The site considered here posed a problem of mixed chemistry. On this RNase H type-1 domain-containing protein from the Microgenomates group, a helix and an adjoining loop interleave charged side chains with aliphatic ones, and any partner covering such a surface must make up for the water it displaces from the polar groups. The binder was a nanobody (VHH) of 113 residues. All structures and outcomes described here were computed, and none rests on a binding measurement.

Target sequence: MKLSIFCDGGARGNPGPAATGFVVKDHTGHILHQHSEAIGTATNNVAEYRAVLSALQWLIPQLDARRYQLDAVNFFLDSALVVNQLNGRFKIKSAHLRDLIVQVKILESKVTAPITYTAIPRTQNSQADSLVNQALDSSFL

Starting nanobody: DVQLVESGGGLVQPGGSLRLSCAASESLADIDYMAWYRQGPGEQRELVAVISSEGRTKYADSVKGRFTISRDNAKNMVYLLMSNLRPEDTAVYYCNRWSPGPWGQGTQVTVSS

The predicted pose of the binder on its target:
Amino acid sequence: MKLSIFCDGGARGNPGPAATGFVVKDHTGHILHQHSEAIGTATNNVAEYRAVLSALQWLIPQLDARRYQLDAVNFFLDSALVVNQLNGRFKIKSAHLRDLIVQVKILESKVTAPITYTAIPRTQNSQADSLVNQALDSSFL
Amino acid sequence: DVQLVESGGGLVQPGGSLRLSCAASESLADIDYMAWYRQGPGEQRELVAVISSEGRTKYADSVKGRFTISRDNAKNMVYLLMSNLRPEDTAVYYCNRWSPGPWGQGTQVTVSS
């Protein structure tokens, strides 16, 4: 089975109130899971990394329970910067982002299936973007 | 793309020391993070230590105080100095630049009681 995981994170202000969202799809595009979460005050890039971390935190218990037998896990983000950093291509200058990518790589190492990270246009990440906005709108309360 | 070759593994008694080496086929100067991973018998691969191009390090809790990662950019080498070795440190050790693959052959470390 191959999973496609669409991640987005964003803030209203940079920094500002921030949230994460992710959508998990099978190879036919059927939604298997979706999640959103307000994360307090953060930058856009912190929110993008936190979205990937959140998706990995969801995925690992599913593999431990053997709910899925995976051939691949394909991550999609609309941030080319974050994608290139996750693929080891760009240096990370922020101390906070450096701590987050280490946490991502720790969780990533627990997934035995091949993982990819791919940058996509924002228009192709609309479902994850909607989850982020939903979480930000809800946190107004 | 970048080839990484691990060496320096072997059989060692508990409490002993080993230094693992990772030779890179290309310059490390443009590679931000270098890492050591290990995979024990029947276990998942785990991150052991990481070092940035500026020399910042982080370690798994299980190896803190016993393992030291270092890099020599002039020689295109990454090292893992392992001291006070324990049977649970028995694993194949892999060097990686935080890419999804390919993984090298690794180097076997066996700590026998």
């Amino acid at each position: 089975m191959k999973l496609s995981i669409f991640c987005d994170g964003g803030a209203r202000g940079n920094p500002g109130p921030a949230a994460t969202g992710f959508v998990v799809k099978d190879h036919t595009g059927h939604i298997l899971h979706q999640h959103s979460e307000a994360i307090g005050t953060a930058t856009n890039n912190v929110a993008e990394y936190r979205a990937v971390l959140s998706a990995l935190q969801w995925l690992i218990p599913q593999l431990d329970a053997r709910r899925y037998q995976l051939d691949a896990v394909n991550f999609f983000l609309d941030s080319a910067l974050v994608v290139n950093q996750l693929n080891g291509r760009f240096k990370i200058k922020s101390a906070h982002l450096r701590d987050l990518i280490v946490q991502v790589k720790i969780l990533e190492s627990k997934v035995t299936a091949p993982i990819t990270y791919t940058a996509i246009p924002r228009t192709q990440n609309s479902q994850a973007d909607s989850l982020v906005n939903q979480a930000l709108d809800s946190s107004f309360l | 793309d970048v080839q990484l070759v691990e060496s320096g593994g072997g059989l060692v008694q508990p409490g002993g020391s080993l230094r693992l080496s990772c030779a890179a086929s290309e310059s490390l100067a443009d590679i931000d993070y270098m890492a050591w991973y290990r995979q024990g018998p029947g276990e998942q691969r785990e991150l052991v230590a990481v070092i940035s191009s500026e020399g910042r390090t982080k370690y798994a809790d299980s190896v803190k105080g016993r393992f030291t990662i270092s890099r020599d950019n002039a020689k295109n080498m990454v090292y893992l100095l392992m001291s006070n070795l324990r049977p649970e440190d028995t694993a194949v050790y892999y060097c990686n630049r935080w890419s999804p693959g390919p993984w090298g052959q690794g180097t076997q470390v066996t700590v026998s009681s």

Residues are numbered sequentially along each chain, without an antibody numbering scheme. Each variant was compared with the parent sequence, meaning the best design up to that point.

## Variant 1: S52D

The mutation S52D, in CDR2, was predicted to stabilize the complex. The binder's Ser52 had made no lasting contact, whereas Asp52 lay against target Arg98 and formed a salt bridge with it. Binder Tyr33 also gained contact with target Ile92. Pairing a carboxylate with the arginine's positive charge was the likely source of the gain, and S52D was carried forward.

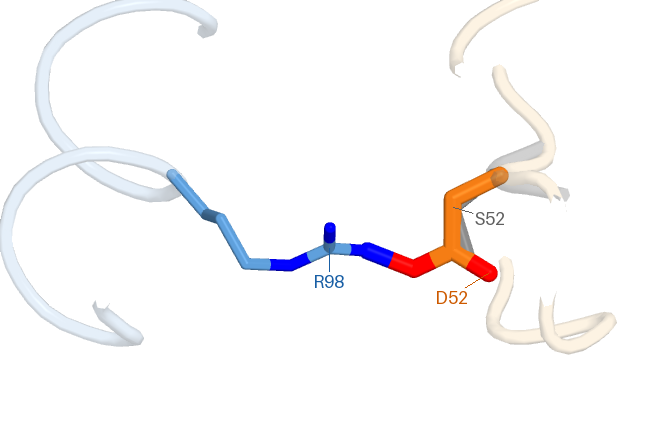
S52D beside target Arg98, with the old side chain in gray, the new one in orange and target residues in blue. These views use one predicted model apiece and draw its polar contacts as dashes; a bond that most other predictions lack is treated as absent in the text.

## Variant 2: S99D

Swapping in S99D, in CDR3, gave a stronger predicted binder. The binder's Ser99 had grazed target Asn87, Lys105 and Glu108, and the aspartate grazed only Asn87. Binder Trp98 lost its backbone hydrogen bond to target Lys105, and binder Pro100 left target Ile115 and Tyr117. These contacts did not explain the improvement, although added negative charge may have suited a site rich in lysine and arginine. S99D joined the parent sequence.

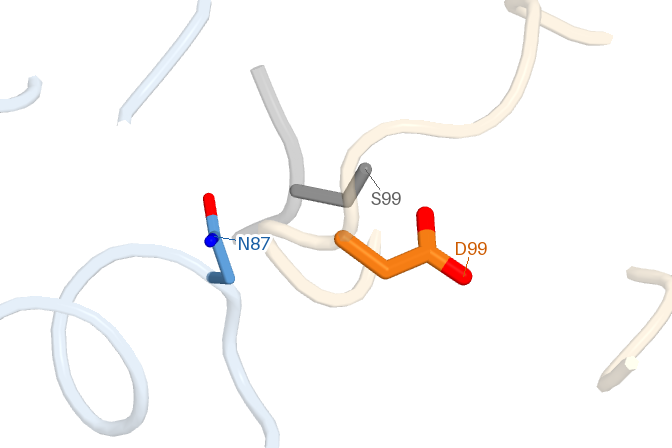
S99D shown with target Asn87.

## Variant 3: W98I

Modelled engagement of the target by the W98I variant waned sharply. In the parent sequence, Trp98 of CDR3 rested on Ile101, Val102 and Lys105 of the target helix, and its backbone was hydrogen-bonded to that of target Gly88. With isoleucine, no reliable binding mode emerged. A smaller, branched side chain perhaps could not cover the surface spanned by the flat ring. The mutation was discarded.

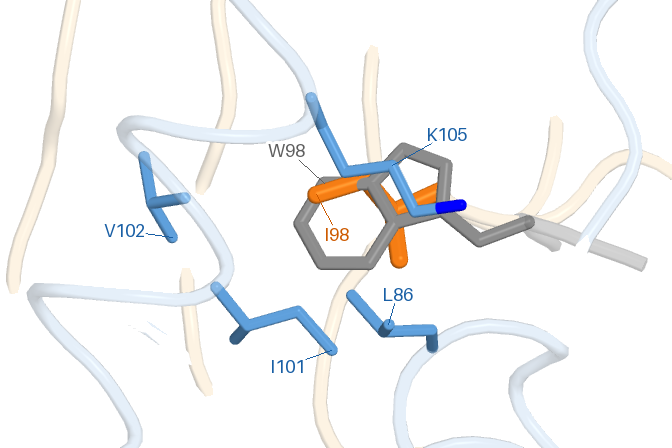
W98I with target Leu86, Ile101, Val102 and Lys105.

## Variant 4: Y33E

The predicted interaction between the target and the Y33E variant suffered greatly. Tyr33, in the binder's CDR1, had hydrogen-bonded to target Arg98 and lain against both that residue and Ile101. The glutamate variant could not be placed on the target with confidence. Plausibly, losing the ring and bringing a charge near a nonpolar patch outweighed any attraction to the arginine. The parent sequence was retained.

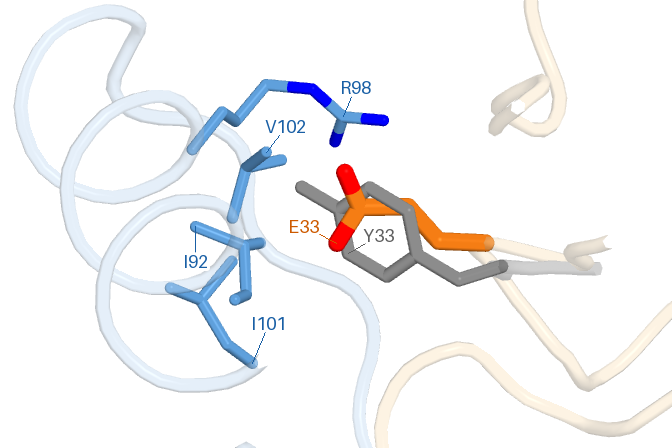
Y33E, laid onto the earlier design's pose, with target Ile92, Arg98, Ile101 and Val102.

## Variant 5: D52Q

D52Q was flagged for a large predicted loss of affinity. The binder's Asp52 had formed a salt bridge with target Arg98, but the neutral, longer glutamine only brushed Arg98 and Ile92. CDR1 loosened as well: Ala29 and Asp32 lost their hydrogen bonds to target Lys91 and Ile92, respectively, and Tyr33 no longer rested on target Arg98. The ion pair thus appeared to help seat the neighbouring loop, and Asp52 was kept.

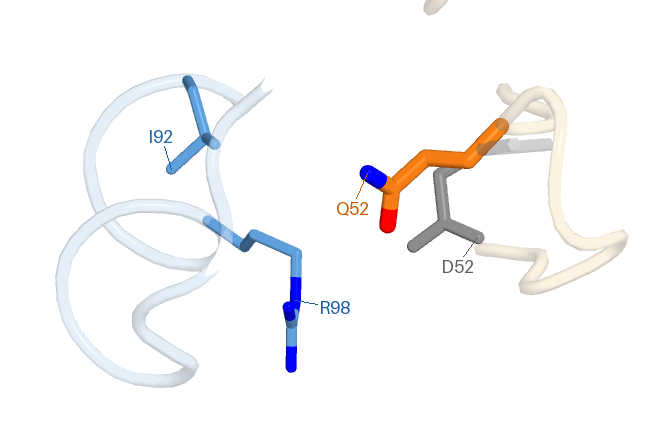
D52Q near target Ile92 and Arg98.

## Variant 6: Y33F

The computed effect of Y33F was a more stable complex. Removing the hydroxyl cost the binder a hydrogen bond to target Arg98, yet the ring kept its contacts with target Arg98 and Ile101 and, in this model, also reached Ile92. The value of this position therefore seemed to lie in its nonpolar ring, with the hydroxyl perhaps costing more to desolvate than its bond returned. Y33F was carried forward.

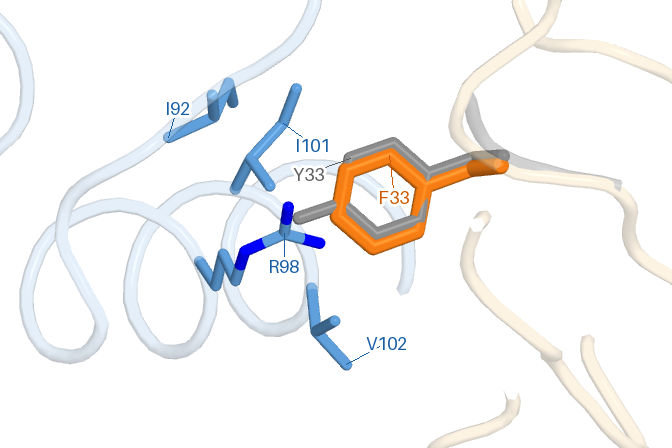
Y33F among target Ile92, Arg98, Ile101 and Val102.

## Variant 7: D32Y

Introducing D32Y into CDR1 left a far weaker predicted binder. The binder's Asp32 had lain against target Lys91, hydrogen-bonded to the backbone of Ile92 and formed a salt bridge with Arg98. The tyrosine variant yielded no trustworthy pose, so its contacts could not be compared. The loss of a compact anion linking the target's loop and helix was a reasonable explanation. The mutation was not adopted.

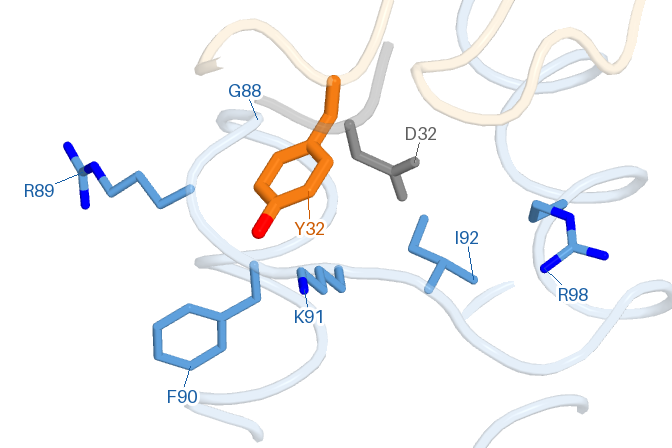
D32Y with target Gly88, Arg89, Phe90, Lys91, Ile92 and Arg98.

## Variant 8: W98F

Predicted engagement of the target intensified with W98F. Like the tryptophan, binder Phe98 covered target Ile101, Val102 and Lys105 and kept the backbone pairing with Gly88. It also regained the backbone hydrogen bond to target Lys105. Binder Leu47 met the same lysine, and binder Pro100 exchanged target Asn87 for Ile115 and Tyr117. The smaller ring may have let CDR3 settle more closely while preserving the flat face that isoleucine lacked. W98F entered the parent sequence.

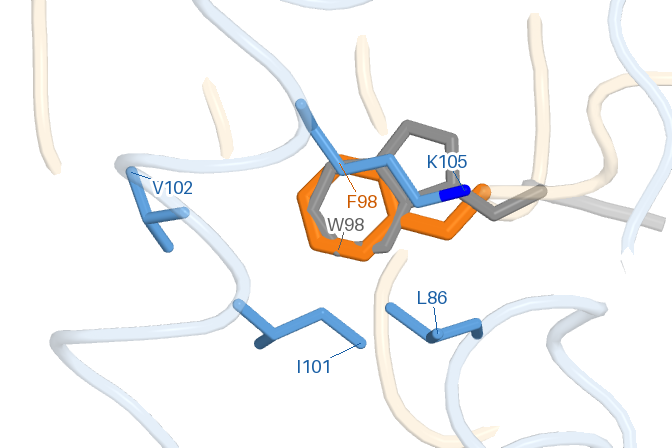
W98F with target Leu86, Ile101, Val102 and Lys105.

## Variant 9: D52Y

The modelled interaction suffered with D52Y. In place of the aspartate's salt bridge, binder Tyr52 lay against target Arg98 and Val102 and hydrogen-bonded to target Asp99. Other contacts appeared, including a hydrogen bond from binder Ser53 to target Arg98. However, binder Ala29 lost its bond to target Lys91, and framework residues Tyr37 and Gln44 lost their packing against target Ser109 and Lys110. The new contacts apparently did not make up for the ion pair, and Asp52 stayed.

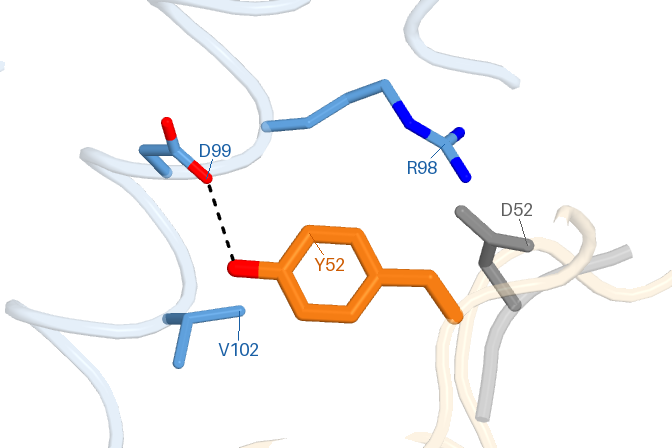
D52Y beside target Arg98, Asp99 and Val102.

## Variant 10: D32N

For D32N, the prediction pointed to a loss of affinity. Binder Asn32 hydrogen-bonded to the target backbone at Phe90 and Ile92 and touched Lys91 and Ile92, but lacked the aspartate's salt bridge with Arg98. Among other shifts, binder Phe33 and Val50 gained contact with target Val102, while binder Lys58 lost its salt bridge with target Asp99. Since asparagine nearly matches aspartate in shape, charge was probably the deciding property. The variant was set aside.

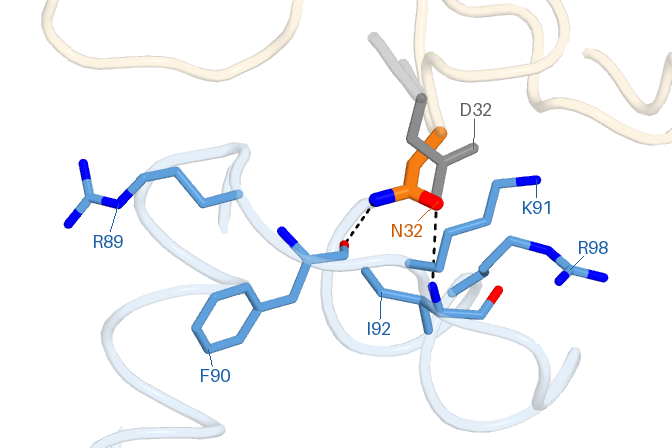
D32N with target Arg89, Phe90, Lys91, Ile92 and Arg98.

## Variant 11: R56D

R56D, in CDR2, left the predicted stability of the complex essentially unchanged. Binder Arg56 had touched target Arg98 despite their like charges, whereas Asp56 made no persistent contact. Relief of repulsion may have offset the lost packing, or both may have been minor. The parent sequence kept its arginine.

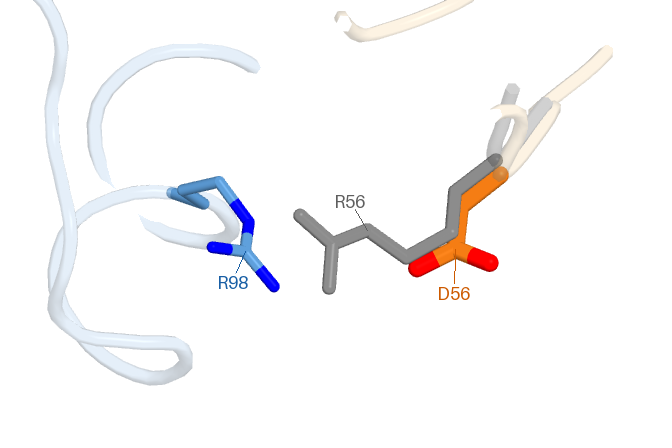
R56D shown with target Arg98.

## Variant 12: D30Y

Swapping in D30Y, in CDR1, gave a binder predicted to be about as good as the parent sequence. Aspartate and tyrosine alike only skimmed target Lys91. Such indifference to both size and charge suggested a position at the margin of the interface. The mutation was not carried forward.

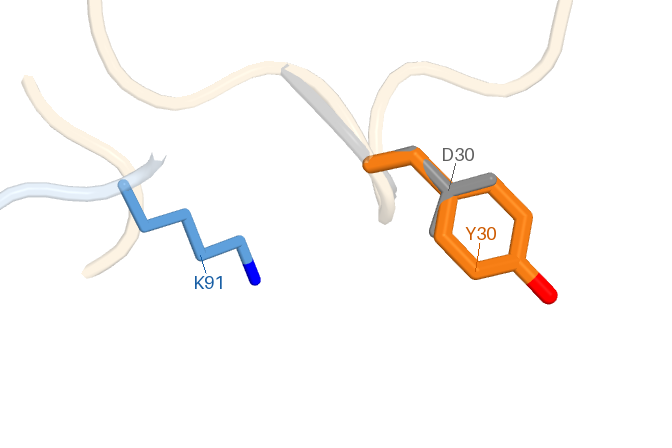
D30Y near target Lys91.

## Variant 13: D32W

Computed engagement of the target by the D32W variant waned. Binder Trp32 preserved the hydrogen bond to the backbone of target Ile92 and lay against Lys91 and Ile92, but the salt bridge with Arg98 was gone. Binder Phe33 picked up target Ile92, a contact that came and went between models, while binder Ala29 and Leu47 lost their links to target Lys91 and Lys105. Extra surface seemed a poor substitute for charge, and Asp32 was retained.

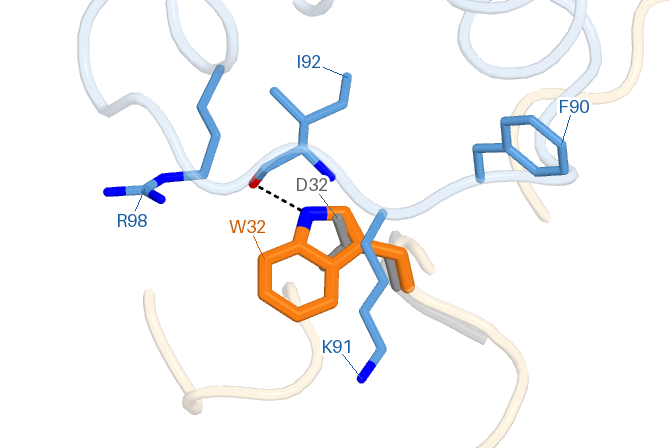
D32W with target Phe90, Lys91, Ile92 and Arg98.

## Variant 14: D32V

With D32V, the predicted interaction suffered severely. Binder Val32 touched target Phe90 and Lys91 but reproduced neither the aspartate's hydrogen bond to Ile92 nor its salt bridge with Arg98. The binder's Ala29 and Leu47 contacts were again lost, as was the backbone pairing between binder Phe98 and target Gly88. A branched, nonpolar residue here thus appeared to disturb CDR3 as well as CDR1. The variant was rejected.

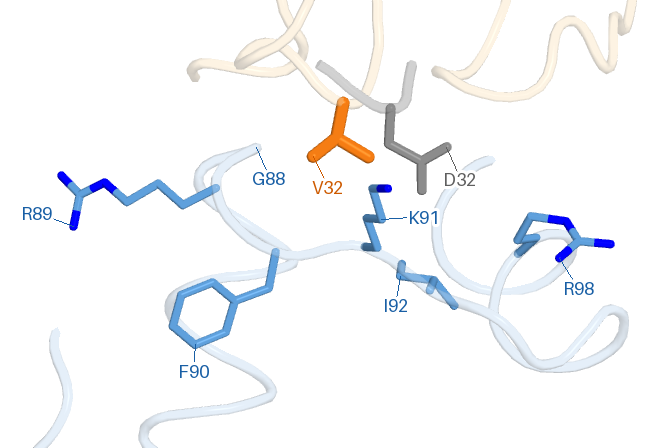
D32V with target Gly88, Arg89, Phe90, Lys91, Ile92 and Arg98.

## Variant 15: D32Y

D32Y, now made in a parent sequence containing W98F, was flagged for a predicted loss of affinity. This time a pose was obtained, in which binder Tyr32 kept only the contact with target Lys91. Both polar interactions of the aspartate were absent, along with the hydrogen bond from binder Ala29 to target Lys91. The penalty was smaller than before, but tyrosine seemed unable to replace the carboxylate in either background. Asp32 remained.

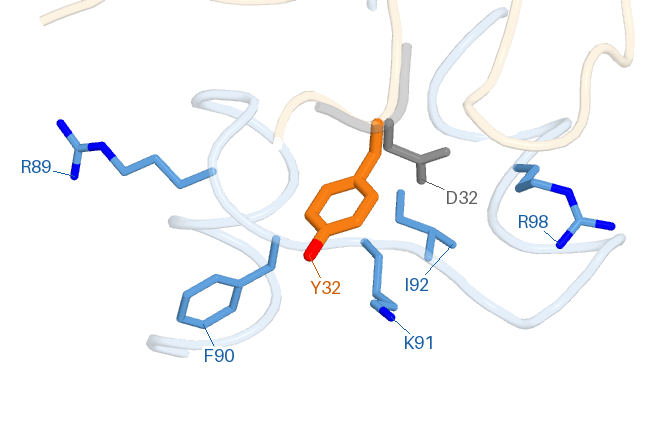
D32Y with target Arg89, Phe90, Lys91, Ile92 and Arg98.

## Variant 16: F33L

F33L was predicted to destabilize the complex. Binder Phe33 had rested on target Arg98 and Ile101, whereas leucine made only glancing contact with these residues and Ile92. Binder Leu47 also parted from target Lys105. Hydrophobicity alone appeared insufficient without the reach and flatness of the ring, and Phe33 was kept.

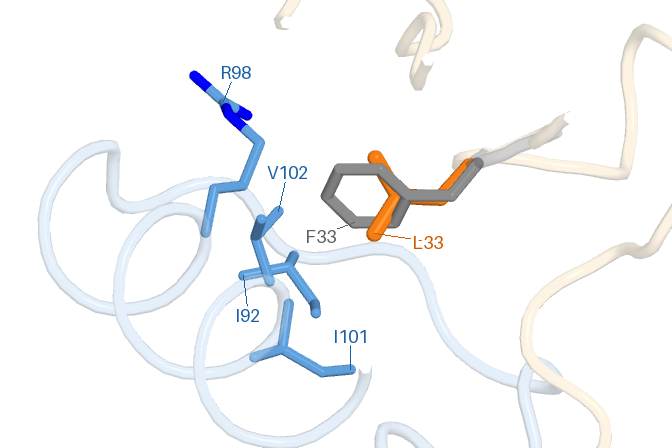
F33L among target Ile92, Arg98, Ile101 and Val102.

## The resulting design and the preferences of the site

The best design was variant 8, S52D+S99D+Y33F+W98F. It had a confidently modelled interface and was predicted to be far better than the starting nanobody.

Final sequence: DVQLVESGGGLVQPGGSLRLSCAASESLADIDFMAWYRQGPGEQRELVAVIDSEGRTKYADSVKGRFTISRDNAKNMVYLLMSNLRPEDTAVYYCNRFDPGPWGQGTQVTVSS

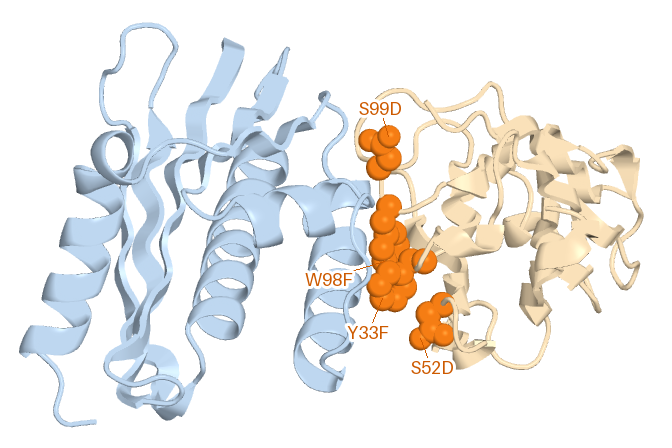
The whole final complex, with the target in pale blue, the binder in pale orange and side chains that differ from the start as orange spheres.

The predictions favored short acidic side chains at binder positions 32 and 52, both paired with target Arg98, with Asp32 also bonding to the backbone of target Ile92. Every replacement of either aspartate was uncharged, and every one fared worse, even when it added contacts. Negative charge was not a general remedy, however. It helped at binder position 99 for unclear reasons, made little difference at 56 and was strongly disfavored at 33.

At binder positions 33 and 98, the predictions favored phenylalanine, the first lying on target Arg98 and Ile101 and the second on target Ile101, Val102 and Lys105. Further contacts came from binder Tyr37, Gln44, Arg45, Leu47, Lys58, Arg97 and Pro100, whose preferences were not tested. By these predictions, a binder for this site should flank the target's arginine with two aspartates, cover the adjacent helix with two plain aromatic rings and preserve the hydrogen bonds to the target loop from Gly88 to Ile92. It should avoid neutral or bulky residues at positions 32 and 52, aliphatic replacements for either ring, and an acidic residue at position 33.